The target is a bacterial VWFA domain-containing protein, possibly a single domain of it: MGGGRFSNDAYARLRKSKDYSNKSREEIFTSRQIDPEMDPTKALVRESRDSEEHPETVSIIVALDVTGSMGFVPEHIVKEALPDLIGSLMEAGIEDPQVLFLGIGDFIYDSAPLQVGQFESSAELLDRWLTRVYLEGGGGGNNQEGYNLAHLFAARHTSIDCWEKRQQKGFLFTIGDEPVFPTIPAEIIKRYTCTDEAETITTEAIIKEAQETYNVFHMHLEHNEWSKQIRRKGDWKALLGDNYIEIPDYKTVAKRIAEVVIQNHKPSTATQTTSNSTDVDVENML

The starting design is an 84-residue minibinder: VDFDDFSIEEQSFMLSFIAAFRDDDGDFDEDEEEELRRRFREFLREANGNGDGDDDEFTEEDEEFLERFIEFYRERMARRRARR

A model of the two together, with the target as the first chain:
Amino acid sequence: MGGGRFSNDAYARLRKSKDYSNKSREEIFTSRQIDPEMDPTKALVRESRDSEEHPETVSIIVALDVTGSMGFVPEHIVKEALPDLIGSLMEAGIEDPQVLFLGIGDFIYDSAPLQVGQFESSAELLDRWLTRVYLEGGGGGNNQEGYNLAHLFAARHTSIDCWEKRQQKGFLFTIGDEPVFPTIPAEIIKRYTCTDEAETITTEAIIKEAQETYNVFHMHLEHNEWSKQIRRKGDWKALLGDNYIEIPDYKTVAKRIAEVVIQNHKPSTATQTTSNSTDVDVENML
Amino acid sequence: VDFDDFSIEEQSFMLSFIAAFRDDDGDFDEDEEEELRRRFREFLREANGNGDGDDDEFTEEDEEFLERFIEFYRERMARRRARR
């Protein structure tokens, strides 16, 4: 029985009260446009903070390709896999996970290529963002997605206590079945983020910025023959190396996220936190 | 015309133009083409570092790119209209 603030019972009651598991896509995802509270142009900073109830948070960003090109896969991930994420993290040993959900679209056809939630500690609150995302039925005709807006948002529009107080990197997962655009033009940055002055940046450069505070991963979904074929193009593998992860069964994505987090999370050590503050005898030794 | 067939530099220009005119549902006419050409000339000037090229004509490769981009852009406009 964990001492965390996450309650599986509360989450189960939320799912039943919303009739979430039995509703059609249109009933659950009723948005016809970006929700004003998810508007990235008004999101200067999203914060992940420790509290009395969650004293040592681990910040986790999940950026899902919500375009229509994957059919019902985005709906299943939002409906079934991601609601289990906070529970899976706690079962894996992360006591204070805080999860930010991002919706990702493309720069060419979509009107909302970035949608931003809030960092949440409970499955109930996270689910509210999952049900409010606008599932724009776009995509198609190009083989690239705007995942690099998630890298930019993480790098420039978040502030996380796990890094700032403990030098523990957060985690950023992009999830989808396509390569990423090779750049973010300044005009895209200005239009879709809270940024006054922007310069065009390469995807490699913005990933390096995000990697200063986040462990950055891409989870490639292999849900059909086309998505299995494009994994061989190497775009994500060239950018992320071993942090490019192939997911043959998209239903397992939350479990795989939890496994990656527990394998890579570096908790505080005595050397990092205590050696300098309690070593009062240094002056006397010499 | 597939977006992936354009070079990285061409793709960056195309995305910048699309973002600047995202809300435009009108036809792509002579005024839009003139603006496209003006923006592309500026893009080439910045990429090449040449400051004296205001009068330079587009190369044959530049004109081929512009023709391919206009075709792509019209297809994009048609797809966006069909989604409504």
């Amino acid at each position: 029985m964990g001492g965390g603030r996450f309650s599986n019972d509360a989450y189960a009651r939320l799912r039943k009260s919303k009739d979430y598991s039995n509703k059609s896509r249109e009933e659950i995802f009723t948005s016809r446009q970006i929700d004003p509270e998810m508007d990235p142009t008004k999101a200067l900073v999203r914060e992940s903070r420790d509290s009395e109830e969650h004293p040592e948070t681990v910040s986790i960003i999940v950026a899902l390709d919500v375009t229509g090109s994957m059919g019902f896969v985005p709906e299943h991930i939002v409906k079934e896999a991601l609601p289990d994420l906070i529970g899976s993290l706690m079962e894996a040993g992360i006591e204070d996970p805080q999860v930010l959900f991002l919706g990702i679209g493309d720069f060419i056809y979509d009107s909302a290529p970035l949608q931003v939630g809030q960092f949440e500690s409970s499955a109930e609150l996270l689910d509210r963002w999952l049900t409010r995302v606008y599932l724009e039925g776009g995509g198609g005709g190009n083989n690239q997605e705007g995942y690099n807006l998630a890298h930019l948002f993480a790098a420039r529009h978040t502030s996380i206590d796990c890094w700032e107080k403990r030098q523990q990197k957060g985690f950023l997962f992009t999830i989808g079945d396509e390569p990423v655009f090779p750049t973010i033009p300044a005009e895209i940055i200005k239009r879709y983020t809270c940024t006054d002055e922007a310069e065009t940046i390469t995807t490699e450069a913005i990933i390096k910025e995000a990697q200063e505070t986040y462990n950055v991963f891409h989870m490639h979904l292999e849900h059909n023959e086309w998505s299995k074929q494009i994994r061989r193009k190497g775009d994500w593998k060239a950018l992320l190396g071993d942090n490019y992860i192939e997911i043959p069964d998209y239903k397992t994505v939350a479990k795989r996220i939890a496994e990656v987090v527990i394998q890579n999370h570096k908790p505080s050590t005595a050397t990092q936190t205590t050696s300098n503050s309690t070593d009062v005898d240094v002056e006397n030794m010499l | 015309v597939d977006f992936d067939d354009f070079s990285i530099e061409e793709q960056s220009f195309m995305l910048s133009f699309i973002a600047a005119f995202r809300d435009d549902d009108g036809d792509f006419d002579e005024d839009e083409e003139e603006e496209l050409r003006r923006r592309f000339r500026e893009f080439l000037r910045e990429a090449n570092g040449n400051g004296d090229g205001d009068d330079d004509e587009f190369t044959e490769e530049d004109e081929e790119f512009l023709e391919r981009f206009i075709e792509f852009y019209r297809e994009r406009m048609a797809r966006r209209r069909a989604r409504r």

The site consists mostly of target loops. Ile108, Tyr109, Phe181 and Pro182 offer nonpolar surface, while Asp110 and the glycine-rich stretch from Gly138 to Gln144 offer polar partners. A target helix adds Ile188 and Arg191. The binder meets these with its opening loop, helix 1, the loop after it, and helix 3.

All structures and binding outcomes here are computed; none of these binders has been made or assayed. Each candidate mutates the working design, the best binder so far.

## Positions 15 and 83

What does Leu15→Met + Arg83→Val do to the starting design? Computed binding goes down. In helix 1, Met15 keeps leucine's contacts with target Ile108 and Phe181 and also reaches Phe107 and Pro185. In helix 3, however, valine cannot replace the salt bridges from Arg83 to target Asp110 and Glu136. The lost charge pairing may outweigh the added packing, and neither mutation is kept.

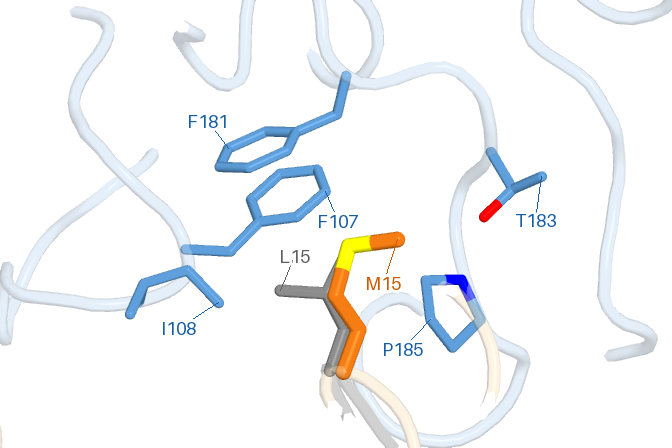
Leu15→Met, with the old side chain in gray, the new one in orange, and target residues including Ile108 and Phe181 in blue. Only one of the repeated predictions is pictured each time, with dashes for its possible hydrogen bonds; only those that persist from model to model count as bonds in the text.

## Positions 3, 11 and 83

How does Phe3→Val + Gln11→Thr + Arg83→Asn fare? It scores far below the working design, and its placement on the target is uncertain. Originally, Phe3 in the opening loop lies against target Ile108, Asn142, Gln144 and Phe181, Gln11 meets target Pro182, and Arg83 supplies salt bridges. Shortening all three plausibly loosens several anchors at once.

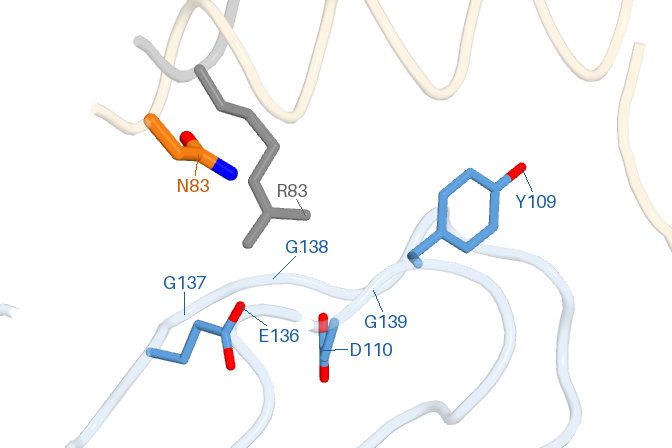
Arg83→Asn beside target Asp110, Glu136 and Gly137 to Gly139.

## Positions 16 and 76

Where does Ser16→Arg + Arg76→Tyr land? This candidate underperforms in silico. Arg16, like the serine before it, only grazes the target. Tyr76 in helix 3 rests on target Ile108 and Tyr109 but gives up arginine's hydrogen bond to the Ile108 backbone, and binder Arg22 stops packing against target Arg191. The new side chains seem to offer too little in return.

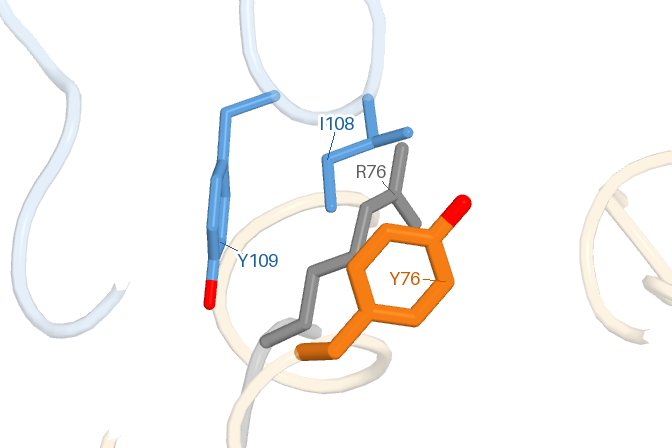
Arg76→Tyr with target Ile108 and Tyr109.

## Positions 23 and 72

What follows from Asp23→Ser + Phe72→Val? Computed binding stays about level, so the working design stands. Ser23 loses the salt bridge to target Arg191, and Val72 loses a faint contact with target Ile108. The binder shifts, and its Asp2 and Asp4 pair with target Arg231, which may compensate.

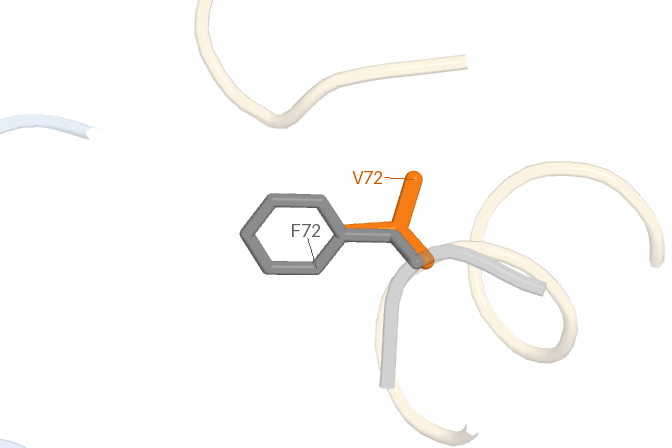
Phe72→Val, with the old binder laid onto the new pose and no target residue near enough to draw.

## Positions 3, 22 and 80

Does Phe3→Thr + Arg22→Tyr + Arg80→His change the picture? It scores about the same and is not adopted. In a shifted pose, Thr3 retains little of phenylalanine's packing, and His80 makes no lasting contact. Tyr22 leans on target Tyr109, replacing arginine's hydrogen bonds to target Tyr192 and the backbones of Phe107 and Asp110. Removing a positive charge near target Arg191 may offset these losses.

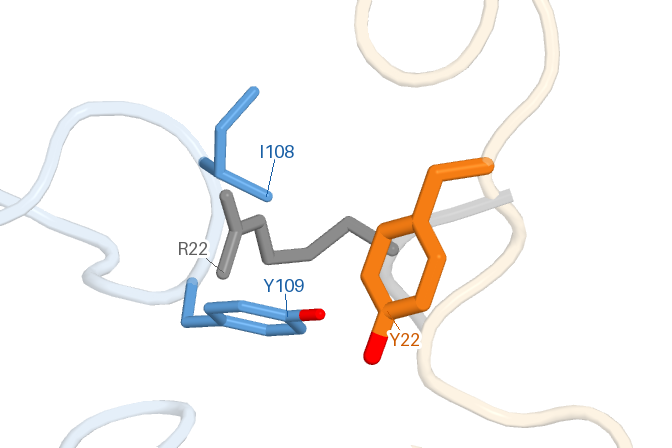
Arg22→Tyr near target Ile108 and Tyr109, with the old binder laid onto the new pose.

## Positions 19 and 80

What should we expect of Ala19→Met + Arg80→Tyr? The pair is predicted to weaken binding greatly, and no reliable bound arrangement emerges. Ala19 in helix 1 sits directly against target Ile188, whereas Arg80 only brushes target Ile108 and Tyr109. Methionine may be too large for that spot, though the tyrosine could share the blame.

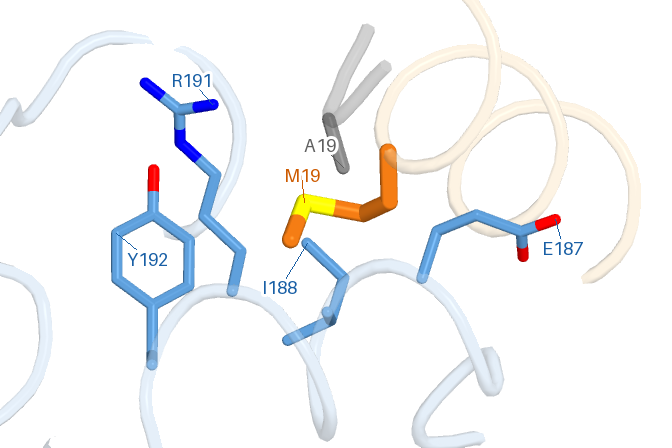
Ala19→Met laid onto the earlier pose, among target Glu187, Ile188, Arg191 and Tyr192.

## Positions 4 and 83

Which way does Asp4→Trp + Arg83→Ser move things? Computed binding goes down. Trp4 trades a hydrogen bond with target Asn143 for packing against Pro182, Arg232 and Asp235. Ser83 loses the salt bridges and finds no steady partner. Again, extra nonpolar contact apparently fails to repay lost polar interactions.

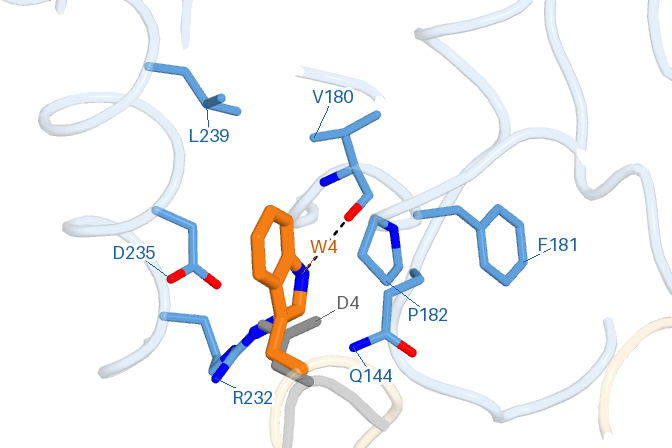
Asp4→Trp near target Pro182, Arg232 and Asp235, with the old binder laid onto the new pose.

## Positions 3 and 19

And Phe3→Tyr + Ala19→Lys? It underperforms badly in silico, with no trustworthy pose to inspect. Tyrosine adds a hydroxyl to a ring that nestles against target Ile108 and Phe181. Lysine puts a long, positive side chain where alanine meets target Ile188, near Arg191. Crowding or repulsion could be responsible.

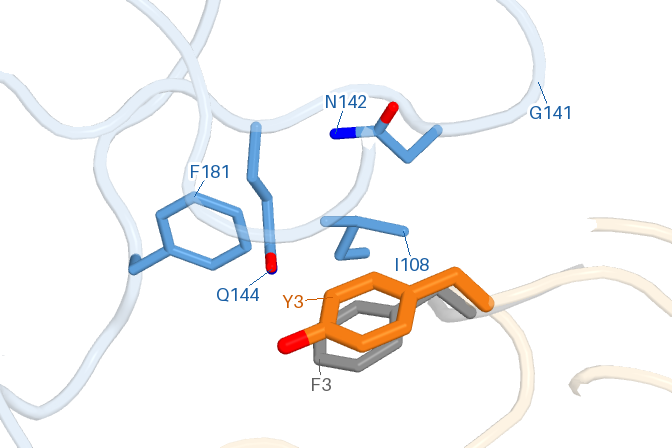
Phe3→Tyr laid onto the earlier pose, with target Ile108, Asn142, Gln144 and Phe181.

## Positions 15 and 79

How does Leu15→Met + Arg79→His compare? It scores below the working design, which is still the starting sequence. Leu15 normally covers target Ile108 and Phe181, while Arg79 lies along target Tyr109 and hydrogen-bonds to the Gly140 backbone. The new pose is too uncertain for contacts to explain the decline.

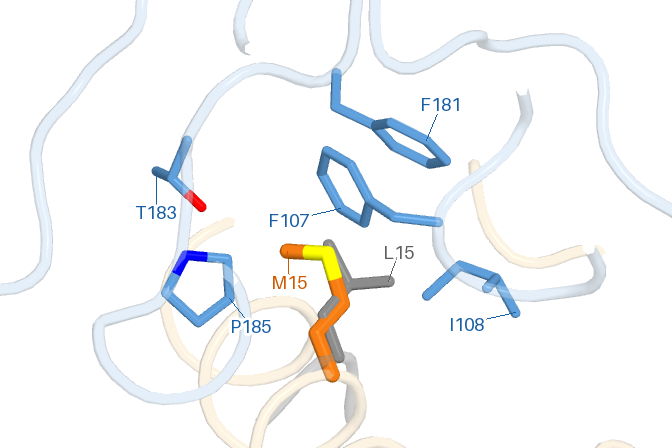
Leu15→Met with target Phe107, Ile108, Phe181 and Pro185.

## Positions 3 and 22

What happens with Phe3→Leu + Arg22→Pro? The pair is predicted to strengthen binding, and it becomes the working design. Leu3 preserves packing against target Gln144 and Phe181. Pro22, in the loop after helix 1, surrenders arginine's hydrogen bonds but touches target Arg191 without a like charge. Arg191 now hydrogen-bonds to the backbone of binder Ala19, and binder Arg80 to that of target Ile108. Relieved repulsion may contribute, but neither mutation is tested alone.

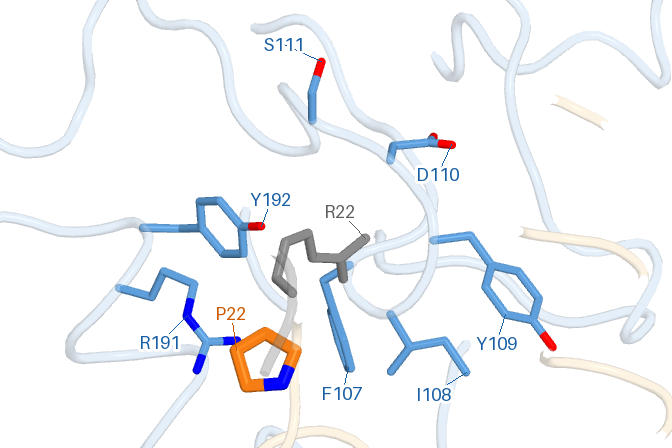
Arg22→Pro among target Phe107, Asp110, Arg191 and Tyr192.

## Positions 16, 76 and 79

What does Ser16→Glu + Arg76→Val + Arg79→Val do on this new background? Computed binding goes up, and all three mutations are carried forward. Where serine hardly reaches, Glu16 packs against target Pro185 and Thr200 and hydrogen-bonds to the latter. Val76 contacts target Ile108 as well as Tyr109, and Val79 settles on Tyr109, where Arg79 had only skimmed the glycines. Compact nonpolar side chains appear to suit this patch. Binder Asp2 and Asp4 also gain salt bridges to target Arg231.

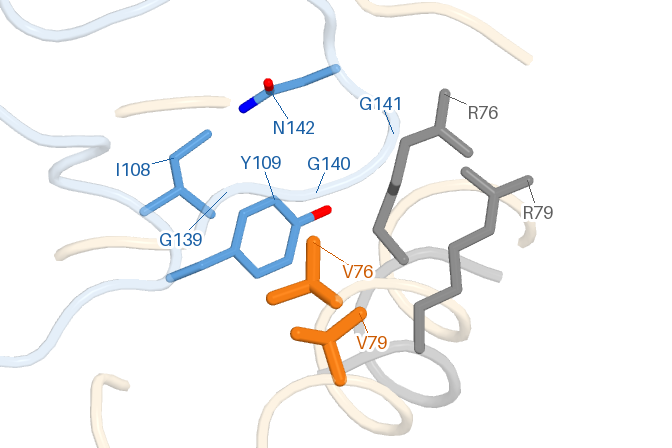
Arg76→Val + Arg79→Val with target Ile108, Tyr109 and Gly139 to Asn142.

## Positions 19 and 22

How about Ala19→Val + Pro22→Tyr? It underperforms the working design in silico. Val19 touches more of the target but loses the backbone hydrogen bond to Arg191, and Tyr22 leaves Arg191 for target Tyr109. The binder shifts, picking up contacts near the target's N-terminus while its Leu3 comes off target Asn142 and Phe181. Even modest bulk at position 19 may disturb the fit.

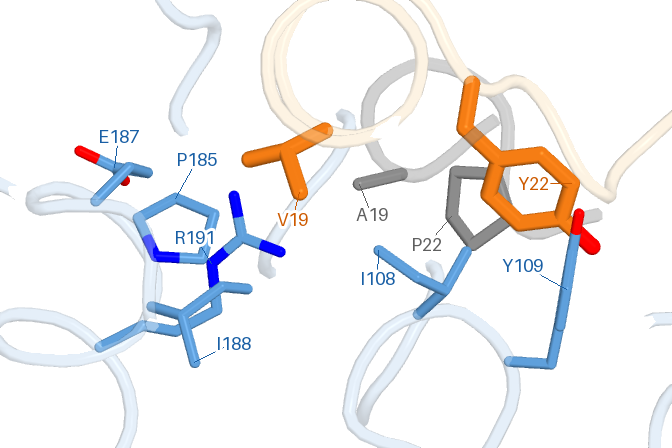
Ala19→Val + Pro22→Tyr near target Tyr109, Ile188 and Arg191, with the old binder laid onto the new pose.

## Positions 5 and 22

What comes of Asp5→Pro + Pro22→Asn? Computed binding drops sharply. Position 5 has no steady target contact before or after, while Asn22 only grazes target Arg191 and a few other residues. The pose moves, and binder Asp2 loses its salt bridge to target Arg231. Because proline restricts the backbone, adding one and removing another may reshape both loops.

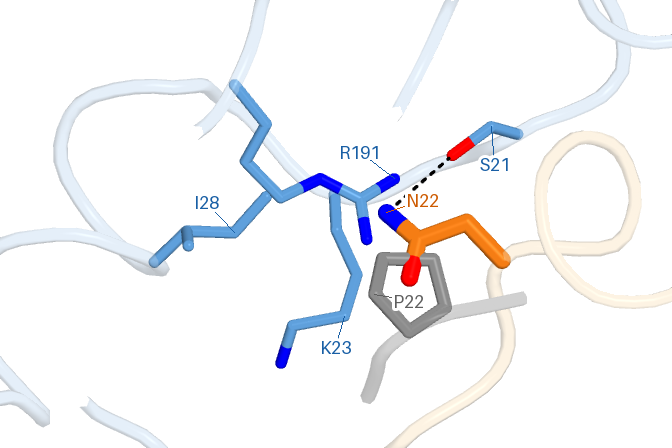
Pro22→Asn near target Ser21, Lys23, Ile28 and Arg191, with the old binder laid onto the new pose.

## Positions 3 and 22 again

What if Leu3→Phe + Pro22→Arg restores the original residues? The candidate scores about level, and the working design keeps Leu3 and Pro22. In a shifted pose, Phe3 gains target Ile108 and leaves Asn142. Arg22 hydrogen-bonds to the Ile108 backbone but again sits near target Arg191. The earlier advantage of leucine and proline thus seems to depend on the surrounding sequence.

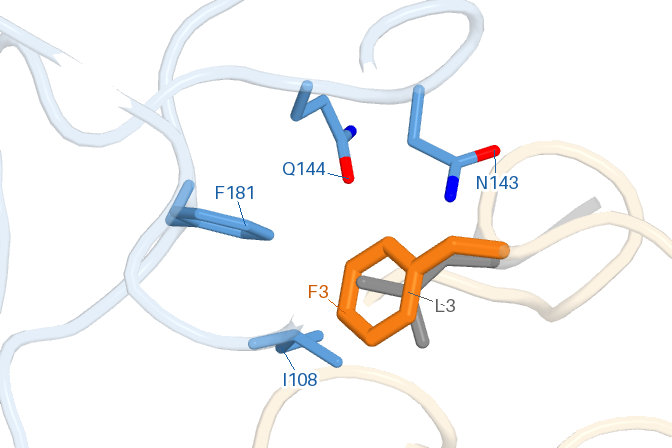
Leu3→Phe near target Ile108, Gln144 and Phe181, with the old binder laid onto the new pose.

## Positions 12 and 80

Where does Ser12→Ile + Arg80→Lys take us? It outperforms the working design in silico and replaces it. Ile12 in helix 1 extends serine's contact with target Thr183 to Pro182, whose ring is a natural partner for a nonpolar side chain. Lys80 lies against target Tyr109, whereas arginine only brushed Ile108. Binder Asp2 and Asp4 leave target Arg231 and gain contacts with Asn143 and Gln144. Either mutation could account for the gain.

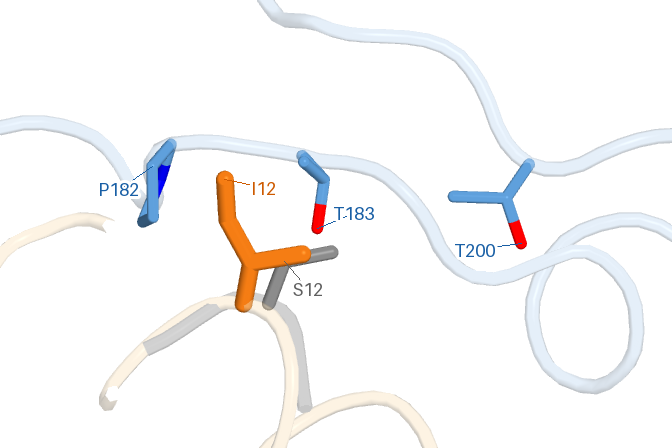
Ser12→Ile with target Pro182, Thr183 and Thr200.

## Positions 3, 4 and 10

Does Leu3→Phe + Asp4→Ser + Glu10→Gln make a difference? Predicted binding is essentially unchanged, and the mutations are left behind. Phe3 adds contact with target Ile108. Ser4 hydrogen-bonds to target Arg231, replacing aspartate's hydrogen bond to Gln144 and salt bridge to Lys233. Position 10 stays out of the interface, so gains and losses in the loop may cancel.

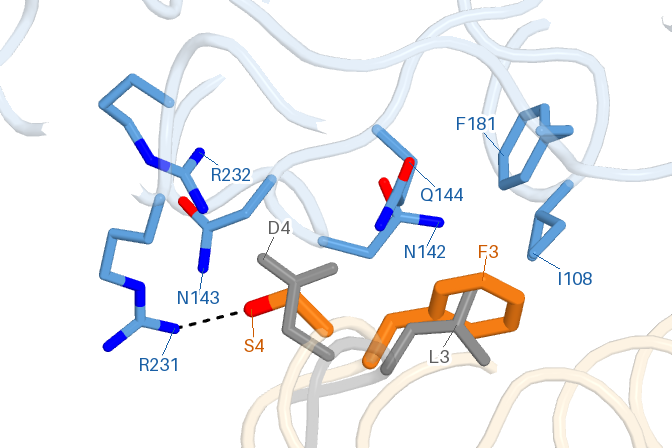
Leu3→Phe + Asp4→Ser among target Ile108, Gln144, Phe181 and Arg231.

## Positions 11 and 76

What is the effect of Gln11→Arg + Val76→Leu? It scores far below the working design and cannot be placed with confidence. Gln11 had hydrogen-bonded to target Gln144, and Val76 had fitted against target Ile108 and Tyr109. Since position 76 has held a long arginine before, bulk and charge at position 11 are the likelier cause, though this is not isolated.

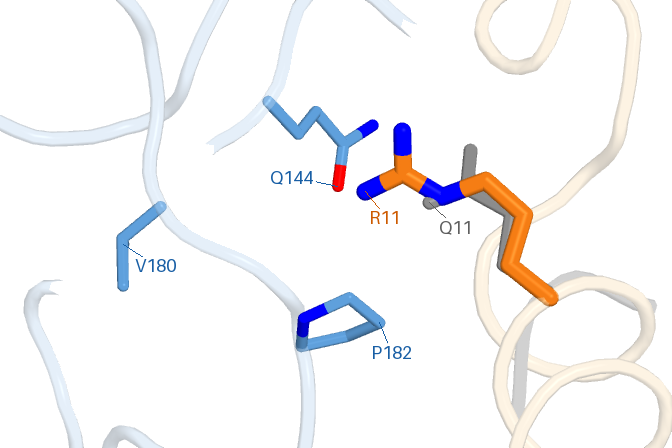
Gln11→Arg laid onto the earlier pose, beside target Gln144, Val180 and Pro182.

## What the target wants

The best design carries Phe3→Leu + Ser12→Ile + Ser16→Glu + Arg22→Pro + Arg76→Val + Arg79→Val + Arg80→Lys. It scores far above the start, with a confidently predicted interface.

Its sequence is: VDLDDFSIEEQIFMLEFIAAFPDDDGDFDEDEEEELRRRFREFLREANGNGDGDDDEFTEEDEEFLERFIEFYREVMAVKRARR

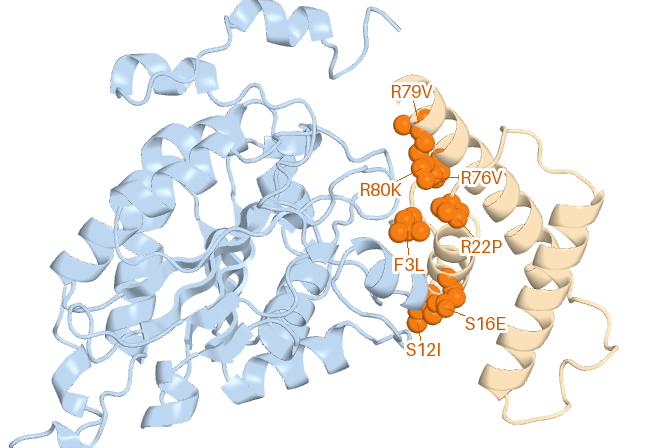
The final complex, with the target pale blue, the binder pale orange, and side chains that differ from the start as orange spheres.

The predictions favor nonpolar cover for two target patches. Binder Leu15, Ile18, Val76, Val79 and the long side chain of Lys80 cover target Ile108 and Tyr109. Binder Ile12, Leu15 and a leucine or phenylalanine at position 3 cover target Phe181 to Thr183.

Around these, they favor polar anchors: binder Asp2 at target Asn143, Asp4 and Gln11 at target Gln144, Glu16 at target Thr200, and Arg83 at target Asp110. Beside target Ile188 and Arg191 they favor a small Ala19, with Pro22 nearby, although arginine at 22 can score comparably.

They argue against enlarging Ala19 or replacing Gln11, Leu15 or Arg83, since every candidate that does so scores lower. Those mutations always come with others, so each warning remains an inference.